Engineer: The target is methylmalonyl-CoA epimerase: MIGQLNHIAIAVPNLEEAASVYRNILGAKVTDPVALPEHGVTTVFVELPNTKIELLEALGDDSPIAGFIERNPKGGMHHICLEVGDIMEARDKLIAEGAHFAGSDEPKNGAHNKLVLFMHPKDFCGTLIELEQV

The starting minibinder is: SNNSGGGNMSDEVFWALMTPLAAQPSDKAFEKKEKEIDEVYDEFSSLQQRIYKRRLKKLKKMREEKKKQ

Computed backbone of the complex, before any changes:
Amino acid sequence: MIGQLNHIAIAVPNLEEAASVYRNILGAKVTDPVALPEHGVTTVFVELPNTKIELLEALGDDSPIAGFIERNPKGGMHHICLEVGDIMEARDKLIAEGAHFAGSDEPKNGAHNKLVLFMHPKDFCGTLIELEQV
Amino acid sequence: SNNSGGGNMSDEVFWALMTPLAAQPSDKAFEKKEKEIDEVYDEFSSLQQRIYKRRLKKLKKMREEKKKQ
Repeated sequence: MIGQLNHIAIAVPNLEEAASVYRNILGAKVTDPVALPEHGVTTVFVELPNTKIELLEALGDDSPIAGFIERNPKGGMHHICLEVGDIMEARDKLIAEGAHFAGSDEPKNGAHNKLVLFMHPKDFCGTLIELEQV
Repeated sequence: SNNSGGGNMSDEVFWALMTPLAAQPSDKAFEKKEKEIDEVYDEFSSLQQRIYKRRLKKLKKMREEKKKQ
């Protein structure tokens, strides 16, 4: 069911400062910022040989991560995205196992225009899991 | 269920609800998602409620602007 780790998402209070730490102190490749106003965030990716880290900054006064940043003013790990080859097969198995969704159990496009499902953190040790179809 | 301080929805679950709303391809799909979110609105914190209302207004405006092009 689960393939590669697509990304780990970290919400940060200041994107430029966080990106600088990864680029200049840790020596990682970091992409240019991309604004996603429809999703209320600006993002960069920290590119690693085997996965990527997505850094998220609030964009606008309506950002869906504003509450997370208020609760975590220095930032923090937000969610983990795991790849699946067949999201409907994954969905059906998770329903059969009694897993709960964060929102709908119907796959929908996510922030990066791929079909996703979000699993409720209560079933995954407090971690928000995103499943993304490849 | 009446509560005195609003809901206790986690910030991460709130993000998971907002992401598909922004990505719907048609007005019908958008309105369906809006109705689904409205069913859990009472679980939102006061901040989440304000953010949701602002996002809904902005997203509807952006969708209308796209139609003018």

How does it sit?

Analyst: All structures and outcomes here are computed predictions, not measurements. The binder's first helix lays Trp15 against target Ile65, His78 and His79, while its Asp11 pairs with target Arg71. On its third helix, Arg54, Arg55 and Lys58 meet the target's acidic loop at Asp61 and Asp62.

Engineer: Binder Leu47 grazes target Gly67 and Glu70. What does leucine 47 to arginine do?

Analyst: Predicted binding is greatly reduced. No reliable pose emerges, so contacts cannot explain why. The starting design stays.

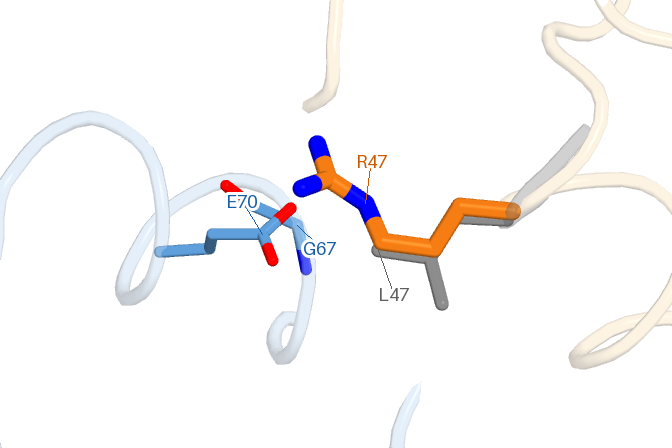
Leucine 47 to arginine is overlaid on the earlier pose, with the old side chain gray, the new orange, and target Gly67 and Glu70 blue. Only one of the repeated predictions is pictured each time, with dashes for its possible hydrogen bonds; some don't hold up in repeat predictions, and the text doesn't count them.

Engineer: And tryptophan 15 to phenylalanine? The tryptophan touches target Val41, Pro64, Ile65, His78 and His79.

Analyst: It outperforms the start in silico and becomes the best design so far. Phenylalanine keeps target Ile65 and both histidines, and its smaller ring may fit more comfortably.

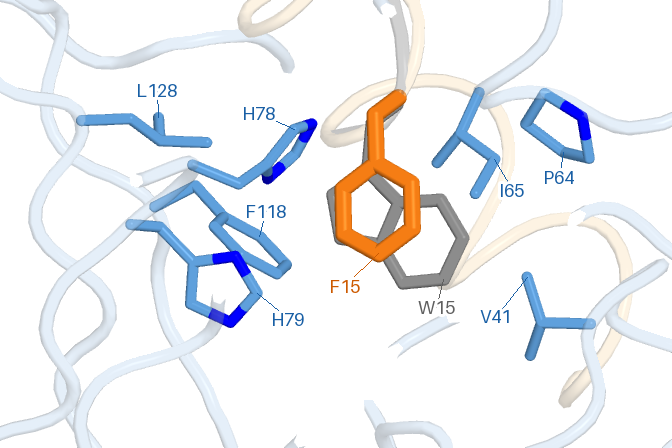
Tryptophan 15 to phenylalanine is shown with target Ile65, His78 and His79.

Engineer: On that background, what about leucine 47 to arginine, again beside target Gly67 and Glu70?

Analyst: Now predicted binding is improved, and the replacement is kept. Arginine rests on target Ala66 and Gly67 and forms a salt bridge with Glu70. That charge pairing probably helps, though its value evidently depends on binder position 15.

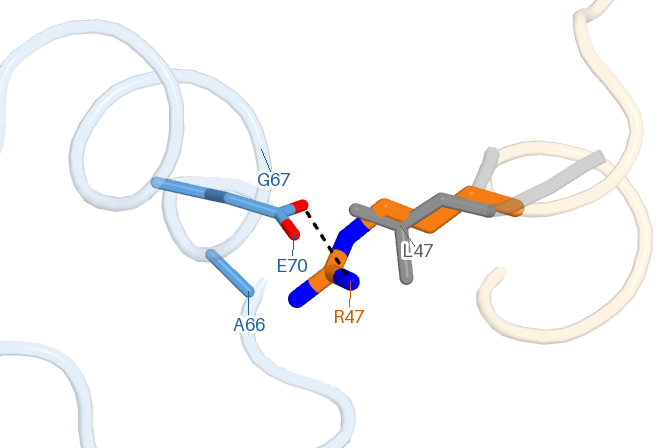
Leucine 47 to arginine is shown with target Ala66, Gly67 and Glu70.

Engineer: Binder Phe14 lies against target Pro64. What happens with phenylalanine 14 to methionine?

Analyst: It is predicted to destabilize the complex considerably. Methionine finds no lasting contact, suggesting that the proline favors a flat ring over a flexible chain.

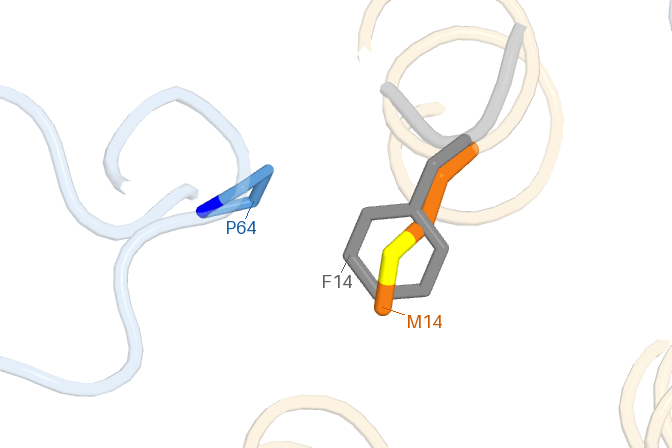
Phenylalanine 14 to methionine appears beside target Pro64.

Engineer: Consider glutamate 12 to tyrosine with alanine 22 to proline. The glutamate touches target Phe68, His78 and Leu128, and the alanine touches target Glu38 and His39.

Analyst: This design is far less likely to bind, by the model. The pose shifts, tyrosine adds target Pro121, and the new proline meets target Lys108 instead. Proline may distort the first helix, but either replacement could be responsible.

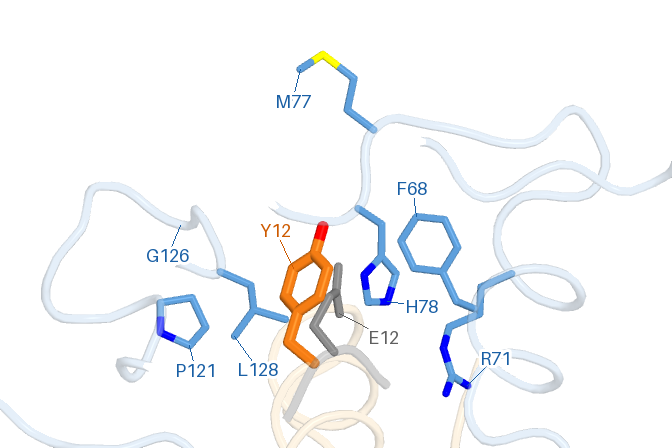
Glutamate 12 to tyrosine appears with target Phe68, His78, Pro121 and Leu128.

Engineer: What about alanine 16 to glycine, where the methyl group meets target Phe118 and Leu128?

Analyst: Predicted binding is reduced. Glycine only brushes target Ala102 and Phe118. Removing the methyl probably costs hydrophobic packing and loosens the helix.

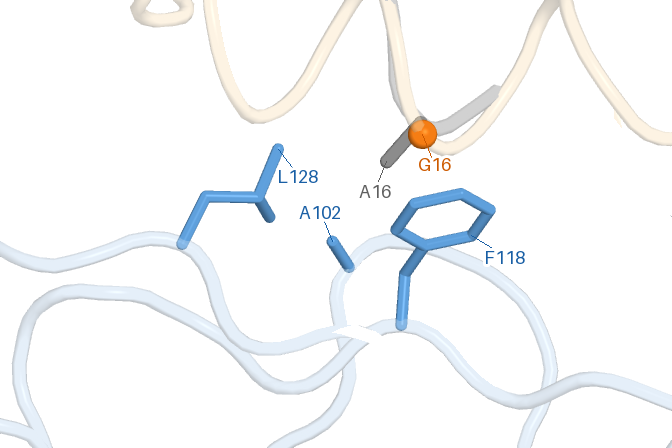
Alanine 16 to glycine is drawn with target Ala102, Phe118 and Leu128.

Engineer: Take lysine 33 to asparagine with leucine 59 to valine. The lysine, on the second helix, grazes target Ser104, while the leucine, on the third, rests on target Glu38.

Analyst: Predicted binding is essentially unchanged, so neither is kept. Asparagine contacts target Lys108, while valine hardly reaches Glu38. The effects could be small or could cancel.

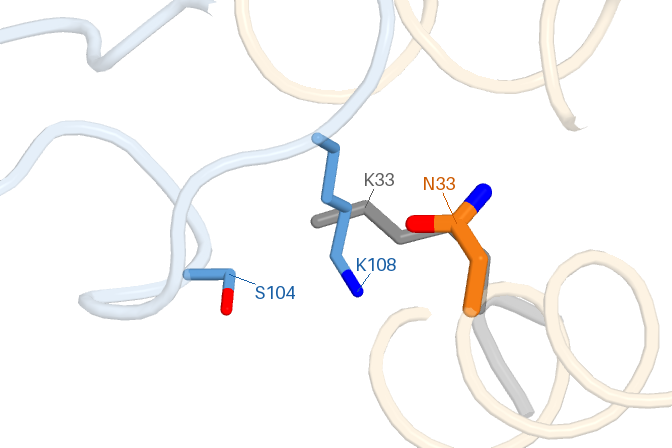
Lysine 33 to asparagine appears with target Ser104 and Lys108.

Engineer: And phenylalanine 15 to tyrosine? That ring sits among target Ile65, His78, His79 and Phe118.

Analyst: It badly underperforms the best design so far in silico. There is no dependable pose to interpret, though burying a hydroxyl without a partner could be costly.

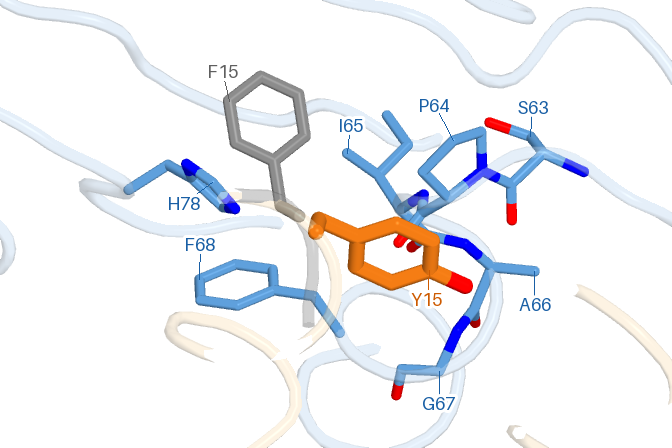
Phenylalanine 15 to tyrosine is overlaid on the earlier pose near target Pro64, Ile65, Phe68 and His78.

Engineer: What does leucine 59 to arginine do, given the leucine's contact with target Glu38?

Analyst: Predicted binding is sharply reduced. Despite its opposite charge, arginine holds no steady contact with the target. Since valine appears tolerated, this position may prefer a compact nonpolar side chain.

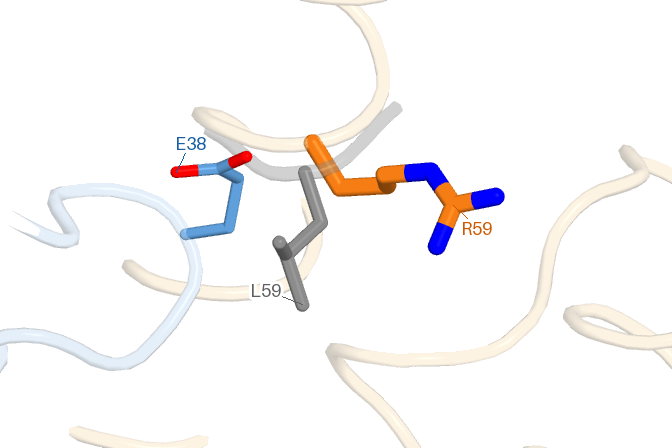
Leucine 59 to arginine appears beside target Glu38.

Engineer: How about valine 13 to isoleucine with arginine 55 to tyrosine? The valine touches target Ala102, His120 and Pro121. The arginine pairs with target Asp62, touches Pro64 and hydrogen-bonds to the backbone of Pro37 and Glu38.

Analyst: Together they are predicted to destabilize the complex greatly. Isoleucine keeps valine's partners, but tyrosine loses the salt bridge to target Asp62 and the bond to Pro37. Those losses are a plausible cause, although the replacements are not separated.

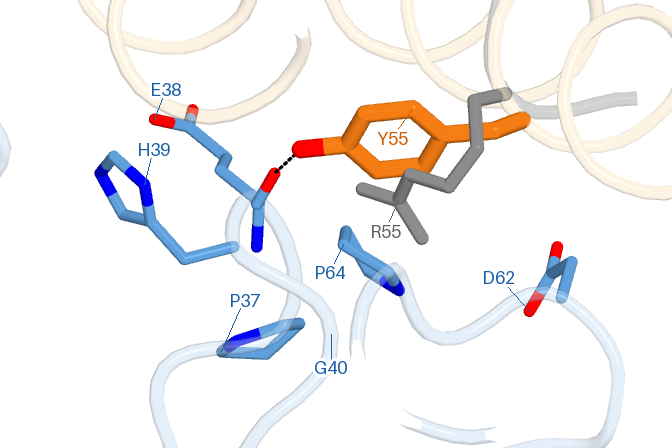
Arginine 55 to tyrosine is shown with target Pro37, Glu38, Asp62 and Pro64.

Engineer: And glutamate 12 to glutamine with phenylalanine 15 to methionine? Both original residues contact the patch around target His78.

Analyst: The design is less likely to bind, by the model. Glutamine preserves the packing, while methionine gains target Pro64 but loses His79 and Phe118. The missing ring may matter, though the lost charge could too.

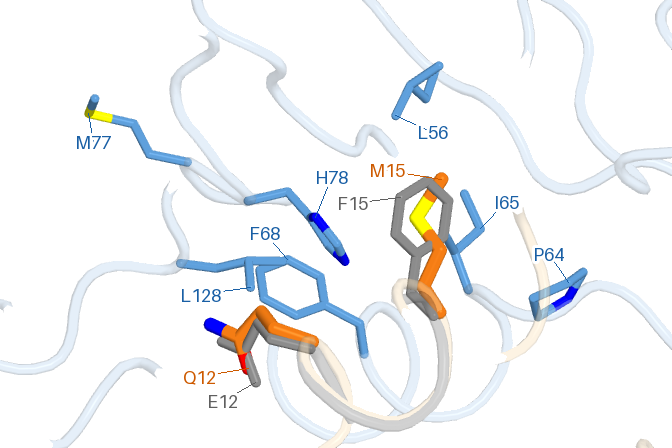
Glutamate 12 to glutamine and phenylalanine 15 to methionine appear with target Pro64, Ile65, Phe68 and His78.

Engineer: Consider glutamine 24 to methionine with methionine 62 to phenylalanine. Binder Gln24, in a loop, touches target Lys108, and binder Met62 touches target Pro37 and Glu38.

Analyst: The pair underperforms by a wide margin in silico. Both positions keep their partners, so direct contacts explain little. Elsewhere, binder Lys32 loses its salt bridge to target Glu106.

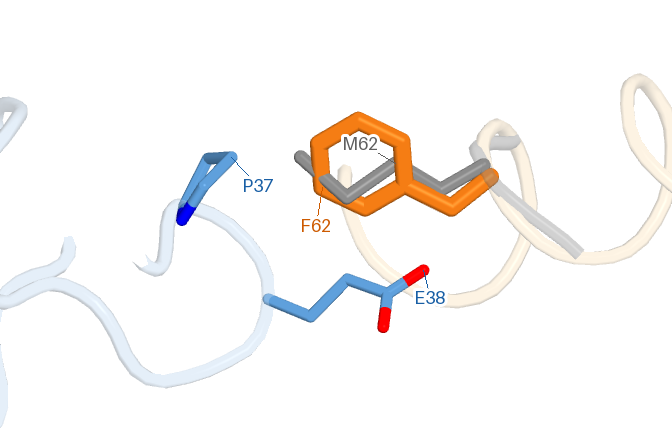
Methionine 62 to phenylalanine appears with target Pro37 and Glu38.

Engineer: Binder Pro20, in the first helix, skims target Lys108, Asn109 and Phe118. What about proline 20 to asparagine?

Analyst: Predicted binding is reduced. Asparagine makes only glancing contacts, and binder Ala22 loses target Glu38 and His39. A polar amide may be a poor neighbor for target Phe118.

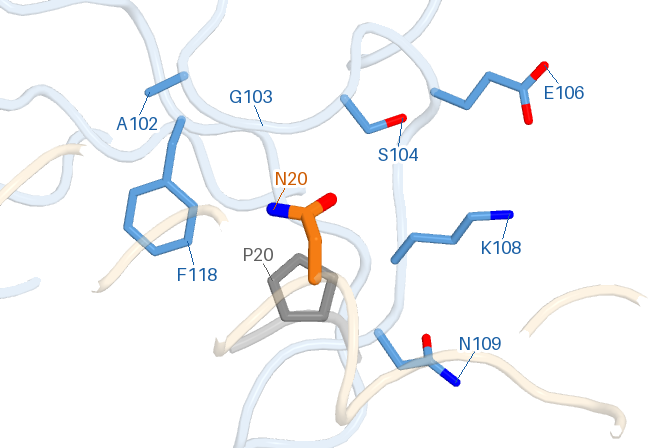
Proline 20 to asparagine is drawn with target Ser104, Lys108, Asn109 and Phe118.

Engineer: What about proline 20 to valine at that same spot, with lysine 33 to glutamine near target Ser104?

Analyst: They are predicted to stabilize the complex, and both carry forward. Valine settles against target Lys108 and Phe118, and glutamine hydrogen-bonds to that lysine, which also gains a salt bridge with binder Glu36. Nonpolar packing and removal of a nearby positive charge may both contribute.

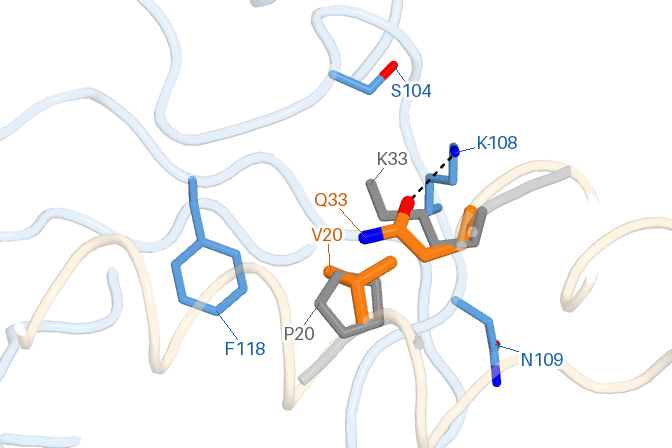
Proline 20 to valine and lysine 33 to glutamine appear with target Ser104, Lys108, Asn109 and Phe118.

Engineer: And asparagine 3 to lysine with glutamine 33 to glutamate? The asparagine, in a loop, has no steady target partner, while the glutamine bonds to target Lys108.

Analyst: The design is about as likely to bind, by the model, and is not kept. The new lysine stays free, and glutamate forms a salt bridge with target Lys108, apparently doing much the same job as glutamine.

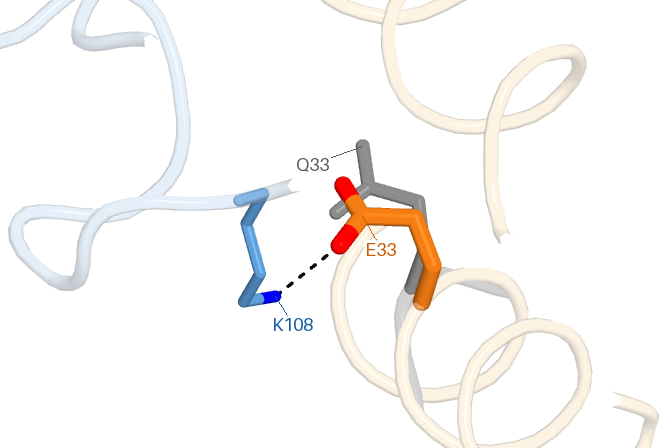
Glutamine 33 to glutamate appears beside target Lys108.

Engineer: Binder Glu12 now pairs with target Arg71 while touching Phe68, His78 and Leu128. What does glutamate 12 to arginine do?

Analyst: Predicted binding is roughly unchanged, so glutamate stays. Arginine keeps the packing and trades the salt bridge for hydrogen bonds to the backbone of target Met77 and His78. Packing may matter more than charge here.

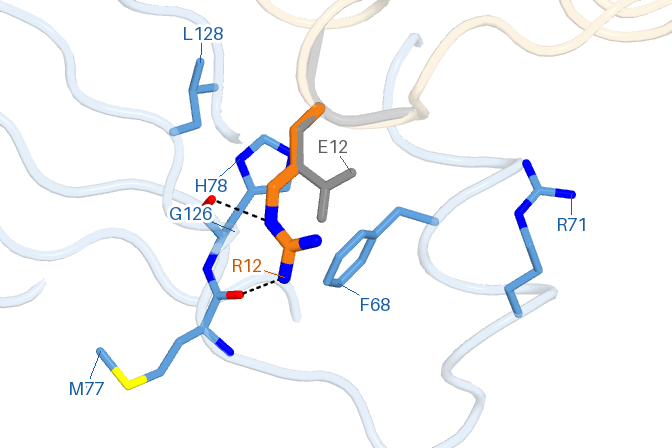
Glutamate 12 to arginine is shown with target Phe68, Arg71, Met77, His78 and Leu128.

Engineer: Which design is best overall?

Analyst: It combines tryptophan 15 to phenylalanine, proline 20 to valine, lysine 33 to glutamine and leucine 47 to arginine. Its interface is modelled with confidence, and predicted binding is greatly improved over the start.

Its sequence is: SNNSGGGNMSDEVFFALMTVLAAQPSDKAFEKQEKEIDEVYDEFSSRQQRIYKRRLKKLKKMREEKKKQ

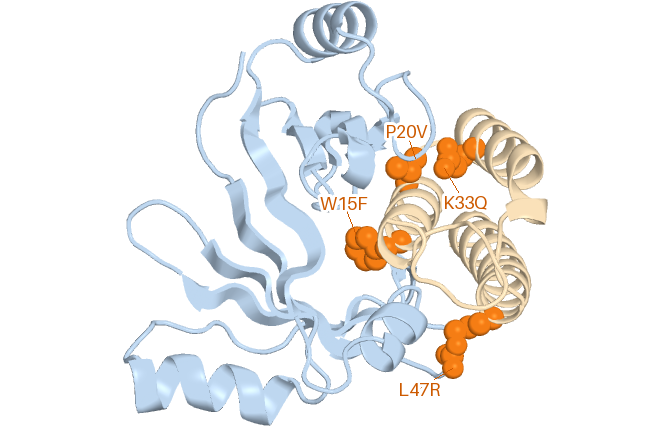
The whole complex shows the target in pale blue, the binder in pale orange and the replaced side chains as orange spheres.

Engineer: What does this target want from a binder?

Analyst: On the binder's first helix, the predictions favor Phe14 against target Pro64, Phe15 against target Ile65, His78 and His79, and Ala16 against target Phe118. Binder position 12 accepts glutamate or arginine. Binder Val20 and Gln33 are favored as a pair, offering nonpolar packing and a hydrogen bond around target Lys108.

On the third helix, they favor Arg47 facing target Glu70 once binder Phe15 is present, and a nonpolar residue at binder position 59. Keeping binder Arg55 paired with target Asp62 also looks useful, though that evidence comes from a double replacement.

The predictions argue against methionine at binder position 14, tyrosine at 15, glycine at 16, asparagine at 20 and arginine at 59.